Mutations in a nanobody designed against a bacterial molybdopterin synthase sulfur carrier subunit

The target is the sulfur carrier subunit of bacterial molybdopterin synthase, an enzyme of molybdenum cofactor biosynthesis. The site comprises a helix, a neighboring strand and the loop between them.

Target sequence: MTVKVRFFAVLRERTGVSSTVLTFEGSPSVHEAWQLLQQQYPVLGPFSECVTFAVNREYVNQHHRLHDGDELALIPPVSGGCDREVQ

Starting nanobody (VHH) sequence: QVQLQESGGGVVGPGGSLRLACAFSGRTFSDYIMAWFRQTPGEERDFVAAIGSSSGLKSYGDFVEGRFTITRDNAKNTVNLQMNFLKPEDTADYYCAAYDPYSGNPRYAYWGQGTQVTVSS

Backbone model:
Amino acid sequence: MTVKVRFFAVLRERTGVSSTVLTFEGSPSVHEAWQLLQQQYPVLGPFSECVTFAVNREYVNQHHRLHDGDELALIPPVSGGCDREVQ
Amino acid sequence: QVQLQESGGGVVGPGGSLRLACAFSGRTFSDYIMAWFRQTPGEERDFVAAIGSSSGLKSYGDFVEGRFTITRDNAKNTVNLQMNFLKPEDTADYYCAAYDPYSGNPRYAYWGQGTQVTVSS
């Protein structure tokens, strides 16, 4: 089973890719997928508090369960990201 | 408090196979995301593979191209990397890493000391 992950805006710039693929056997949550992606792309870590998730073009929360063939979109805030939150 | 010990590295010819193992101790293994990274001297660490704690979620670096398989055995507290069809560019030190998904900070991931893989042409 697979999920296609899409990176938008600053996330695409920071990771250097527009998409990647996750494989799984169970029923992973969006939260679990986000945690795994941060290991593959450490630059995502600063966005944990501000990233928005969508599955198949519908906004979801981090508890949403992923299914085979889903597309998970990672959408940063419009204001240019949260890696400047101390400024 | 978490300790990681890699094993299974060695020297093989092109097209050969190796199976790396990482023994985990010190905390509850099933709570951790496990990963493999590799590094050549003078270069940044490359992501190889990761495996989720409970969901069976897996991710691979693009260079893997279906040649490697990550697995975990929660009864034995081990994670393995099966490496098939090895190429000279796979020559590197391979590091096991552990991440607590509830720590809130990936900078606190635990690392092993590494095991050398050499693919001689």

Numbering is sequential along each chain rather than by an antibody scheme. All structures and outcomes are model-based predictions, untested by experiment.

Initially, binder CDR2 lies along target strand residues Leu22 to Phe24 and reaches helix residues Glu32, Leu36 and Gln40, while CDR1 and CDR3 meet Gln35 and Gln39. Mutations are in the binder, and each variant is compared with the parent sequence, the best design up to that point.

As a variant of the parent sequence, Leu57→Tyr with Pro106→Tyr is a weaker predicted binder. In CDR2, Leu57 fills a hydrophobic patch formed by target Leu22, Phe24, Pro28, Ala33 and Leu36, whereas Pro106 in CDR3 only grazes Gln39. The variant cannot be placed reliably. Tyrosine may be too bulky for the patch, although neither mutation is isolated.

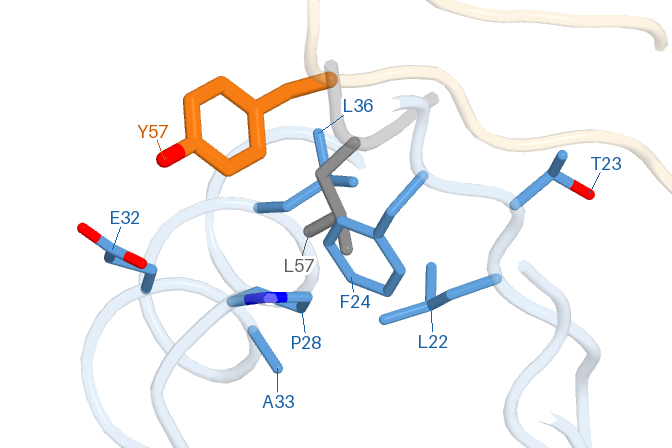
Leu57→Tyr near target Leu22, Phe24, Pro28 and Leu36, with the old side chain gray, the new one orange and target residues blue. In every panel, a dashed line is a polar contact in that particular model; only those that persist from model to model count as bonds in the text.

Ser59→Pro with Tyr99→Leu weakens predicted affinity. In the parent, Ser59 of CDR2 rests on target Leu36 and hydrogen-bonds to Gln40, and Tyr99 of CDR3 lies against Gln39. No dependable binding mode emerges. Proline lacks the serine hydroxyl and restricts the backbone, either of which could contribute.

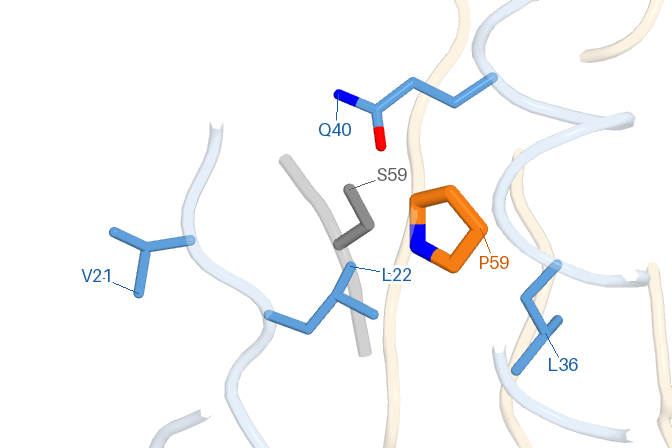
Ser59→Pro near target Leu22, Leu36 and Gln40.

For Ala50→Phe, Ser59→Asp and Tyr99→Asp together, the computed verdict is unfavorable. Ala50 of CDR2 and Ser59 both contact target Leu36, so the variant brings a large ring and a charge toward one leucine, while removing the tyrosine from Gln39. Its position is uncertain, and crowding or charge burial is a plausible cause.

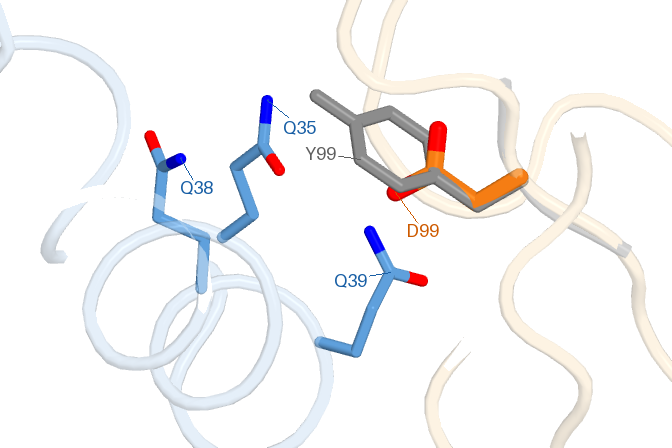
Tyr99→Asp near target Gln35, Gln38 and Gln39, with the variant overlaid on the parent pose.

The predicted binding call for Gly52→Ala with Tyr99→Ser is a gain. Position 52 in CDR2 only brushes target Leu36 before and after. Ser99 replaces ring packing against Gln39 with a hydrogen bond, although binder Pro101 loses its packing on Gln35. A small hydroxyl may suit the glutamine amide better, but the alanine could also contribute. Both mutations are carried forward.

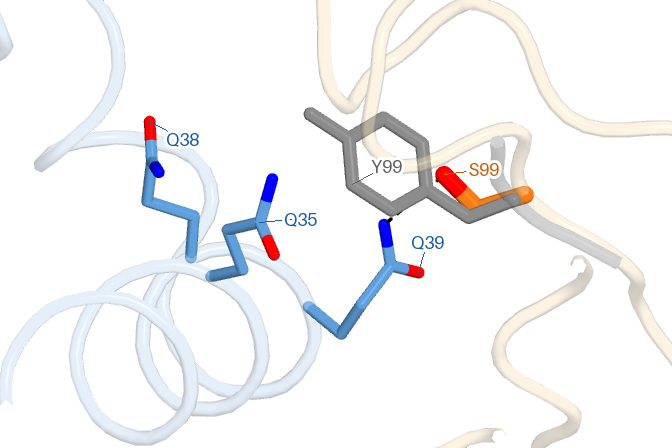
Tyr99→Ser near target Gln35, Gln38 and Gln39.

The variant carrying Leu57→Tyr and Ser59→Thr is predicted to be a much weaker binder. Both positions adjoin target Leu36, both side chains grow, and the complex is no longer well defined. Threonine retains a hydroxyl that might reach Gln40, so a poor steric fit seems the likelier explanation.

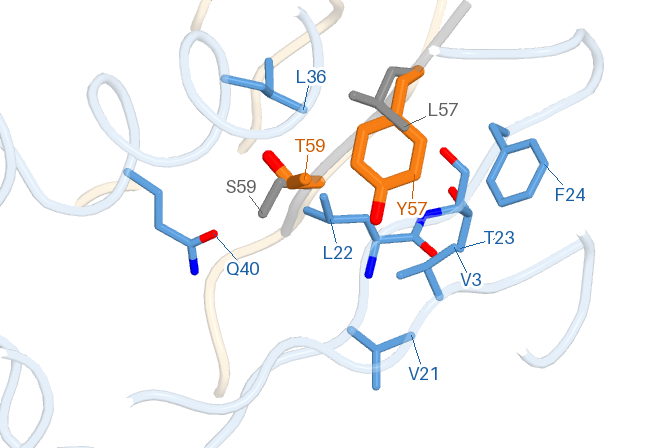
Leu57→Tyr and Ser59→Thr near target Leu22, Phe24, Leu36 and Gln40, with the variant overlaid on the parent pose.

Lys58→Met leaves modelled affinity essentially as it is. This CDR2 position pairs with target Thr23 through a backbone hydrogen bond, which methionine preserves, probably explaining the tolerance. Binder Ile33 gains packing on Leu36 without evident benefit, and the parent keeps Lys58.

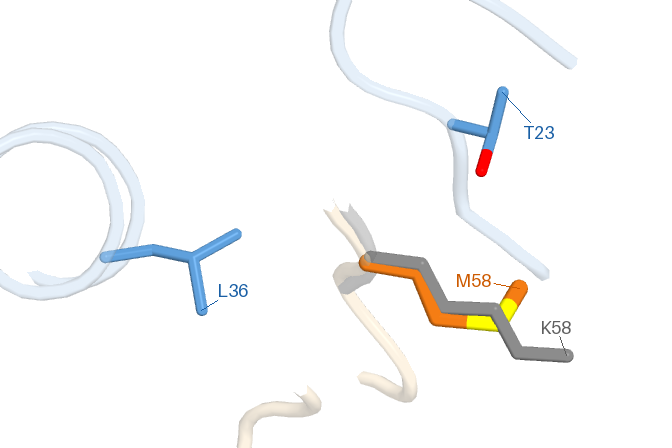
Lys58→Met near target Thr23 and Leu36.

For Tyr102→Arg, Asn105→Asp and Pro106→Leu, all in CDR3, the predicted verdict is favorable. Positions 102 and 105 make no persistent target contact before or after. Pro106 packs against target Gln38, whereas Leu106 covers Gln35 as well and forms a backbone hydrogen bond to Gln39, which binder Tyr108 now also bonds. Leucine offers longer reach and a backbone NH that proline lacks, although its contribution is not isolated. All three mutations are retained.

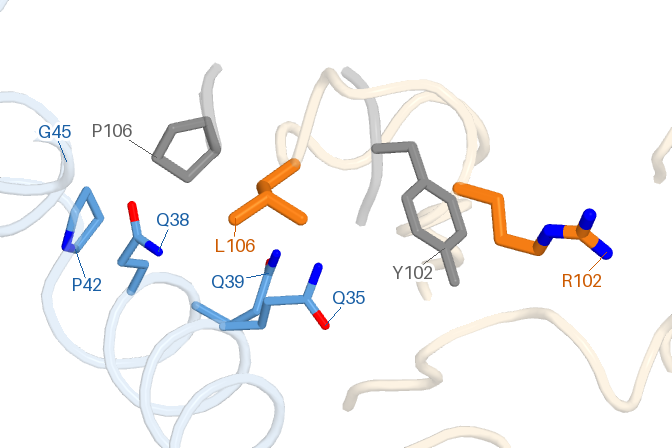
Pro106→Leu and Tyr102→Arg, shown with target Gln35, Gln38 and Gln39.

The computed call for Ala50→Ser, Ser59→Glu and Leu106→Ile is a large loss. Polar and charged groups replace the residues lying on target Leu36, and a β-branched side chain replaces the leucine against Gln35 and Gln38. No reliable pose remains. The cost of shielding a carboxylate from water beside Leu36 is one possible reason.

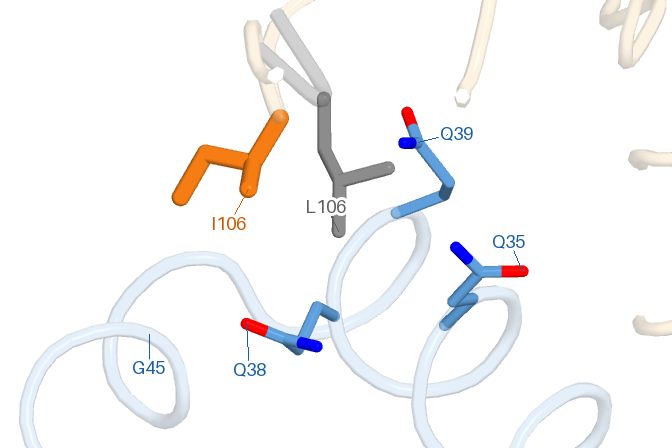
Leu106→Ile near target Gln35, Gln38 and Gln39, with the variant overlaid on the parent pose.

With Ala50→Phe, Ala52→Tyr and Leu106→Tyr, the nanobody is expected to be a much weaker binder. The two alanines face target Leu36, and Leu106 lies along the helix glutamines. The model finds no convincing placement, suggesting that three added aromatic rings cannot be accommodated together.

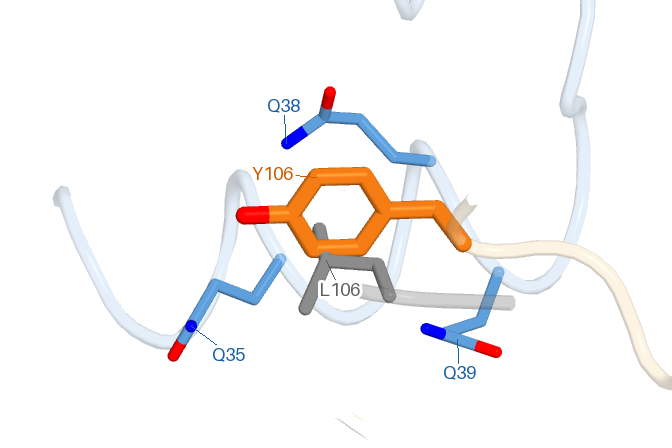
Leu106→Tyr near target Gln35, Gln38 and Gln39.

Gly56→Ala with Ser59→Asp sharply weakens predicted affinity. Gly56 in CDR2 skims target Thr23, Phe24 and Glu25, and Ser59 sits on Leu36. The variant's orientation is unresolved. As with the earlier acidic substitutions at 59, charge beside the leucine is suspect, but this pair cannot separate the two effects.

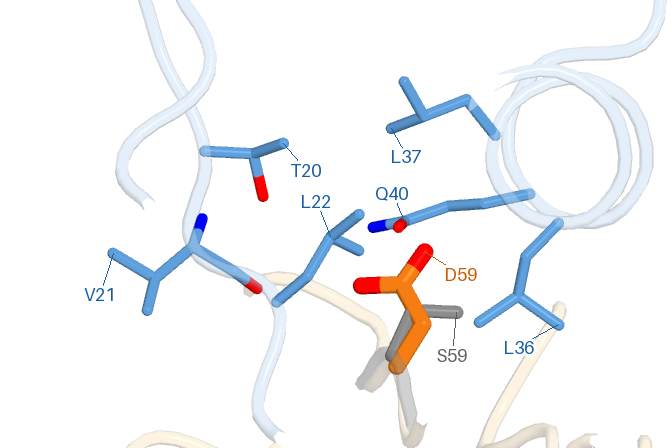
Ser59→Asp near target Leu22, Leu36 and Gln40, with the variant overlaid on the parent pose.

For Ser59→Pro alone, the modelled verdict is strongly unfavorable. The parent's serine contacts target Leu36, and this single change is enough to leave the pose uncertain. Proline may distort the binder strand immediately after Lys58, which pairs with target Thr23.

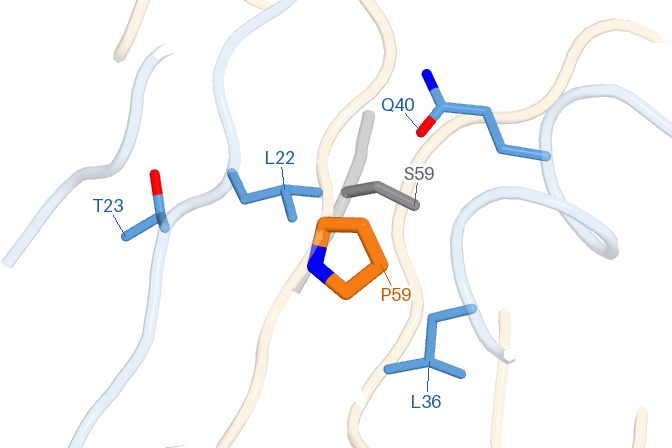
Ser59→Pro near target Leu22, Thr23, Leu36 and Gln40.

The predicted call for Ser55→Lys with Leu57→Lys is a large loss. Ser55 in CDR2 makes a backbone hydrogen bond with target Gly26 and rests on Pro28, while Leu57 occupies the hydrophobic patch. No trustworthy complex results. A charged amine is probably a poor partner for Leu22, Phe24 and Leu36, though Lys55 may share responsibility.

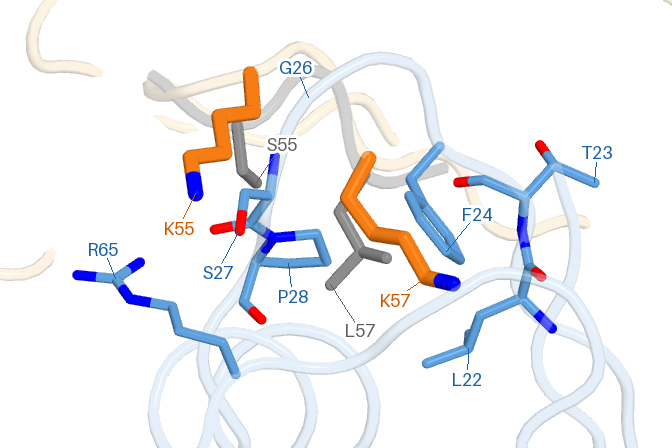
Leu57→Lys and Ser55→Lys near target Leu22, Phe24, Gly26 and Pro28, with the variant overlaid on the parent pose.

As a variant of the parent sequence, Ser53→Pro with Pro101→Ala is a stronger predicted binder. Position 53 in CDR2 has no lasting target contact in either form. In CDR3, Pro101 scarcely reaches target Gln35, whereas Ala101 hydrogen-bonds to it through the backbone; binder Leu106 meanwhile loses its packing on Gln38. Greater backbone freedom at 101, a stiffer CDR2, or both may account for the gain. The two mutations enter the parent.

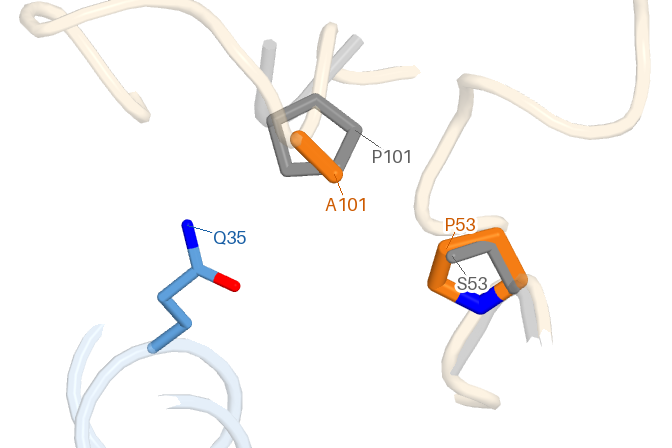
Pro101→Ala and Ser53→Pro, shown with target Gln35.

Tyr108→His greatly improves computed affinity. Tyr108 in CDR3 packs against and hydrogen-bonds to target Gln39, but His108 makes no stable target contact, and the backbone bond from binder Leu106 to Gln39 also disappears. Instead, binder Ala50 packs on Gln39 and Ser99 hydrogen-bonds to it. The smaller ring may let this glutamine settle against other partners, although the contacts alone do not explain so large an effect. His108 is carried forward.

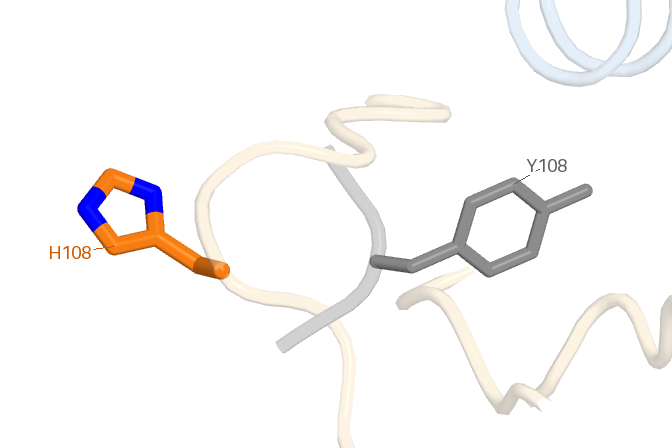
Tyr108→His, with the previous binder overlaid on the new pose and no target residue close enough to be drawn.

For Ile33→Ala, the predicted verdict is strongly unfavorable. Ile33 in CDR1 spans target Gln35, Leu36 and Gln39, whereas alanine retains only a marginal contact with Gln39. The truncation probably leaves a gap against the middle of the helix.

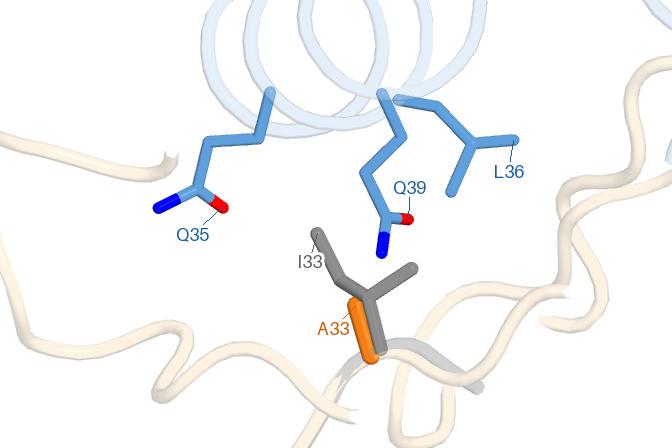
Ile33→Ala near target Gln35, Leu36 and Gln39.

The modelled call for Gly56→Ala alone is a gain. Glancing contacts with target Thr23, Phe24 and Glu25 give way to packing on Glu25, presumably through the added methyl group. This points to Asp59 as the likelier liability in the earlier pair, although the parent has since changed. Ala56 is retained.

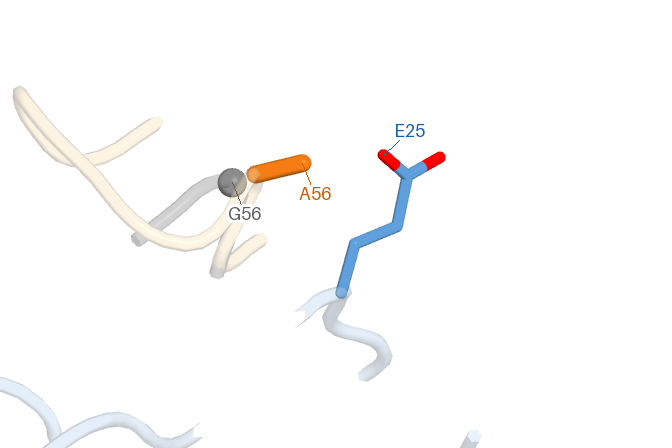
Gly56→Ala beside target Glu25.

The variant combining Ile33→Val and Ser59→Asn is a much weaker predicted binder. Val33 keeps target Gln39 but loses Gln35 and Leu36. Asn59 preserves the hydrogen bond to Gln40, adds one to the Leu36 backbone and packs on Leu22 and Leu36. Elsewhere, binder Ala50 leaves Leu36, Ala56 leaves Glu25, and CDR3 rearranges, with Ala101 replacing Arg102 as the backbone partner of Gln35. The new contacts evidently do not compensate. Shortening residue 33 fits the alanine result, but the asparagine may also displace its neighbors.

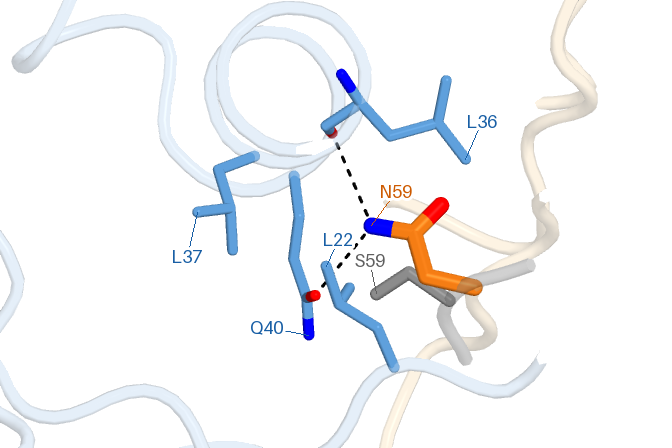
Ser59→Asn near target Leu22, Leu36 and Gln40.

Arg102→Asn greatly weakens predicted affinity. Arg102 hydrogen-bonds through its backbone to target Gln35, whereas Asn102 has no sustained contact. Binder Ala101 and Leu106 engage Gln35 instead, but the Ser103 backbone bond to Gln38, the Ser59 bond to Gln40 and Ile33 packing on Leu36 are lost. Because the arginine's contact is through the main chain, its side chain may act indirectly by maintaining the CDR3 conformation.

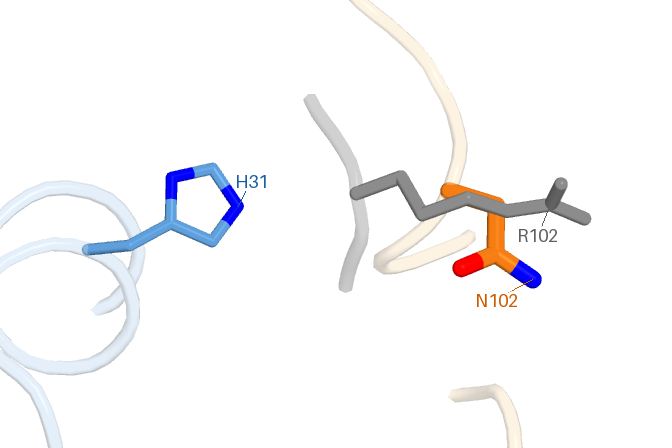
Arg102→Asn near target His31.

The best design carries Gly52→Ala, Ser53→Pro, Gly56→Ala, Tyr99→Ser, Pro101→Ala, Tyr102→Arg, Asn105→Asp, Pro106→Leu and Tyr108→His. It is predicted to bind far better than the starting nanobody, with a confidently modelled interface.

Final sequence: QVQLQESGGGVVGPGGSLRLACAFSGRTFSDYIMAWFRQTPGEERDFVAAIAPSSALKSYGDFVEGRFTITRDNAKNTVNLQMNFLKPEDTADYYCAASDARSGDLRHAYWGQGTQVTVSS

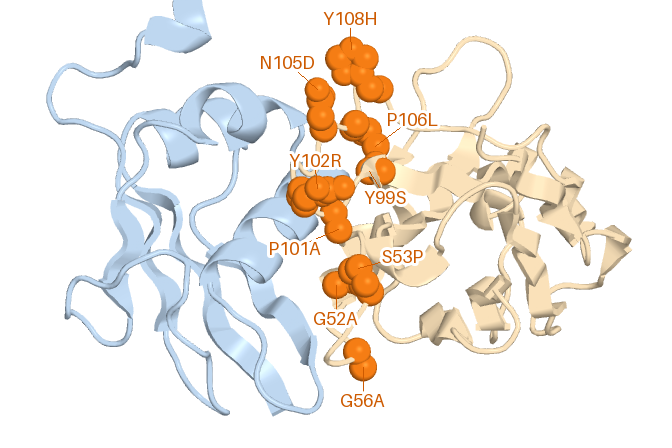
The final complex, with the target pale blue, the binder pale orange and side chains that differ from the start as orange spheres.

Overall, the predictions favor a compact aliphatic core, with binder Leu57 on the patch formed by target Leu22, Phe24, Pro28 and Leu36, and full-length Ile33 and small Ala50 against Leu36 and Gln39. Framework Phe47 covers Gln39 and Gln40 beside this core. Along the target strand and loop, binder positions 55 and 58 supply backbone pairing, 58 accepts lysine or methionine, and alanine is preferred to glycine at 56.

On the polar face of the helix, the predictions favor small hydroxyls and accessible backbone groups. Binder Ser54, Ser59 and Ser99 bond to target Glu32, Gln40 and Gln39, respectively, and the backbone of Arg102, Ser103 and Gly104 engages Gln35, Gln38 and Gln39. Arginine is preferred to asparagine at 102, and histidine to tyrosine at 108. The clearest changes to avoid are truncation at 33 and proline at 59. Aromatic or charged residues at 57, larger residues at 50 and other replacements of Ser59 also appear unfavorable, although these occur only in combination with other mutations.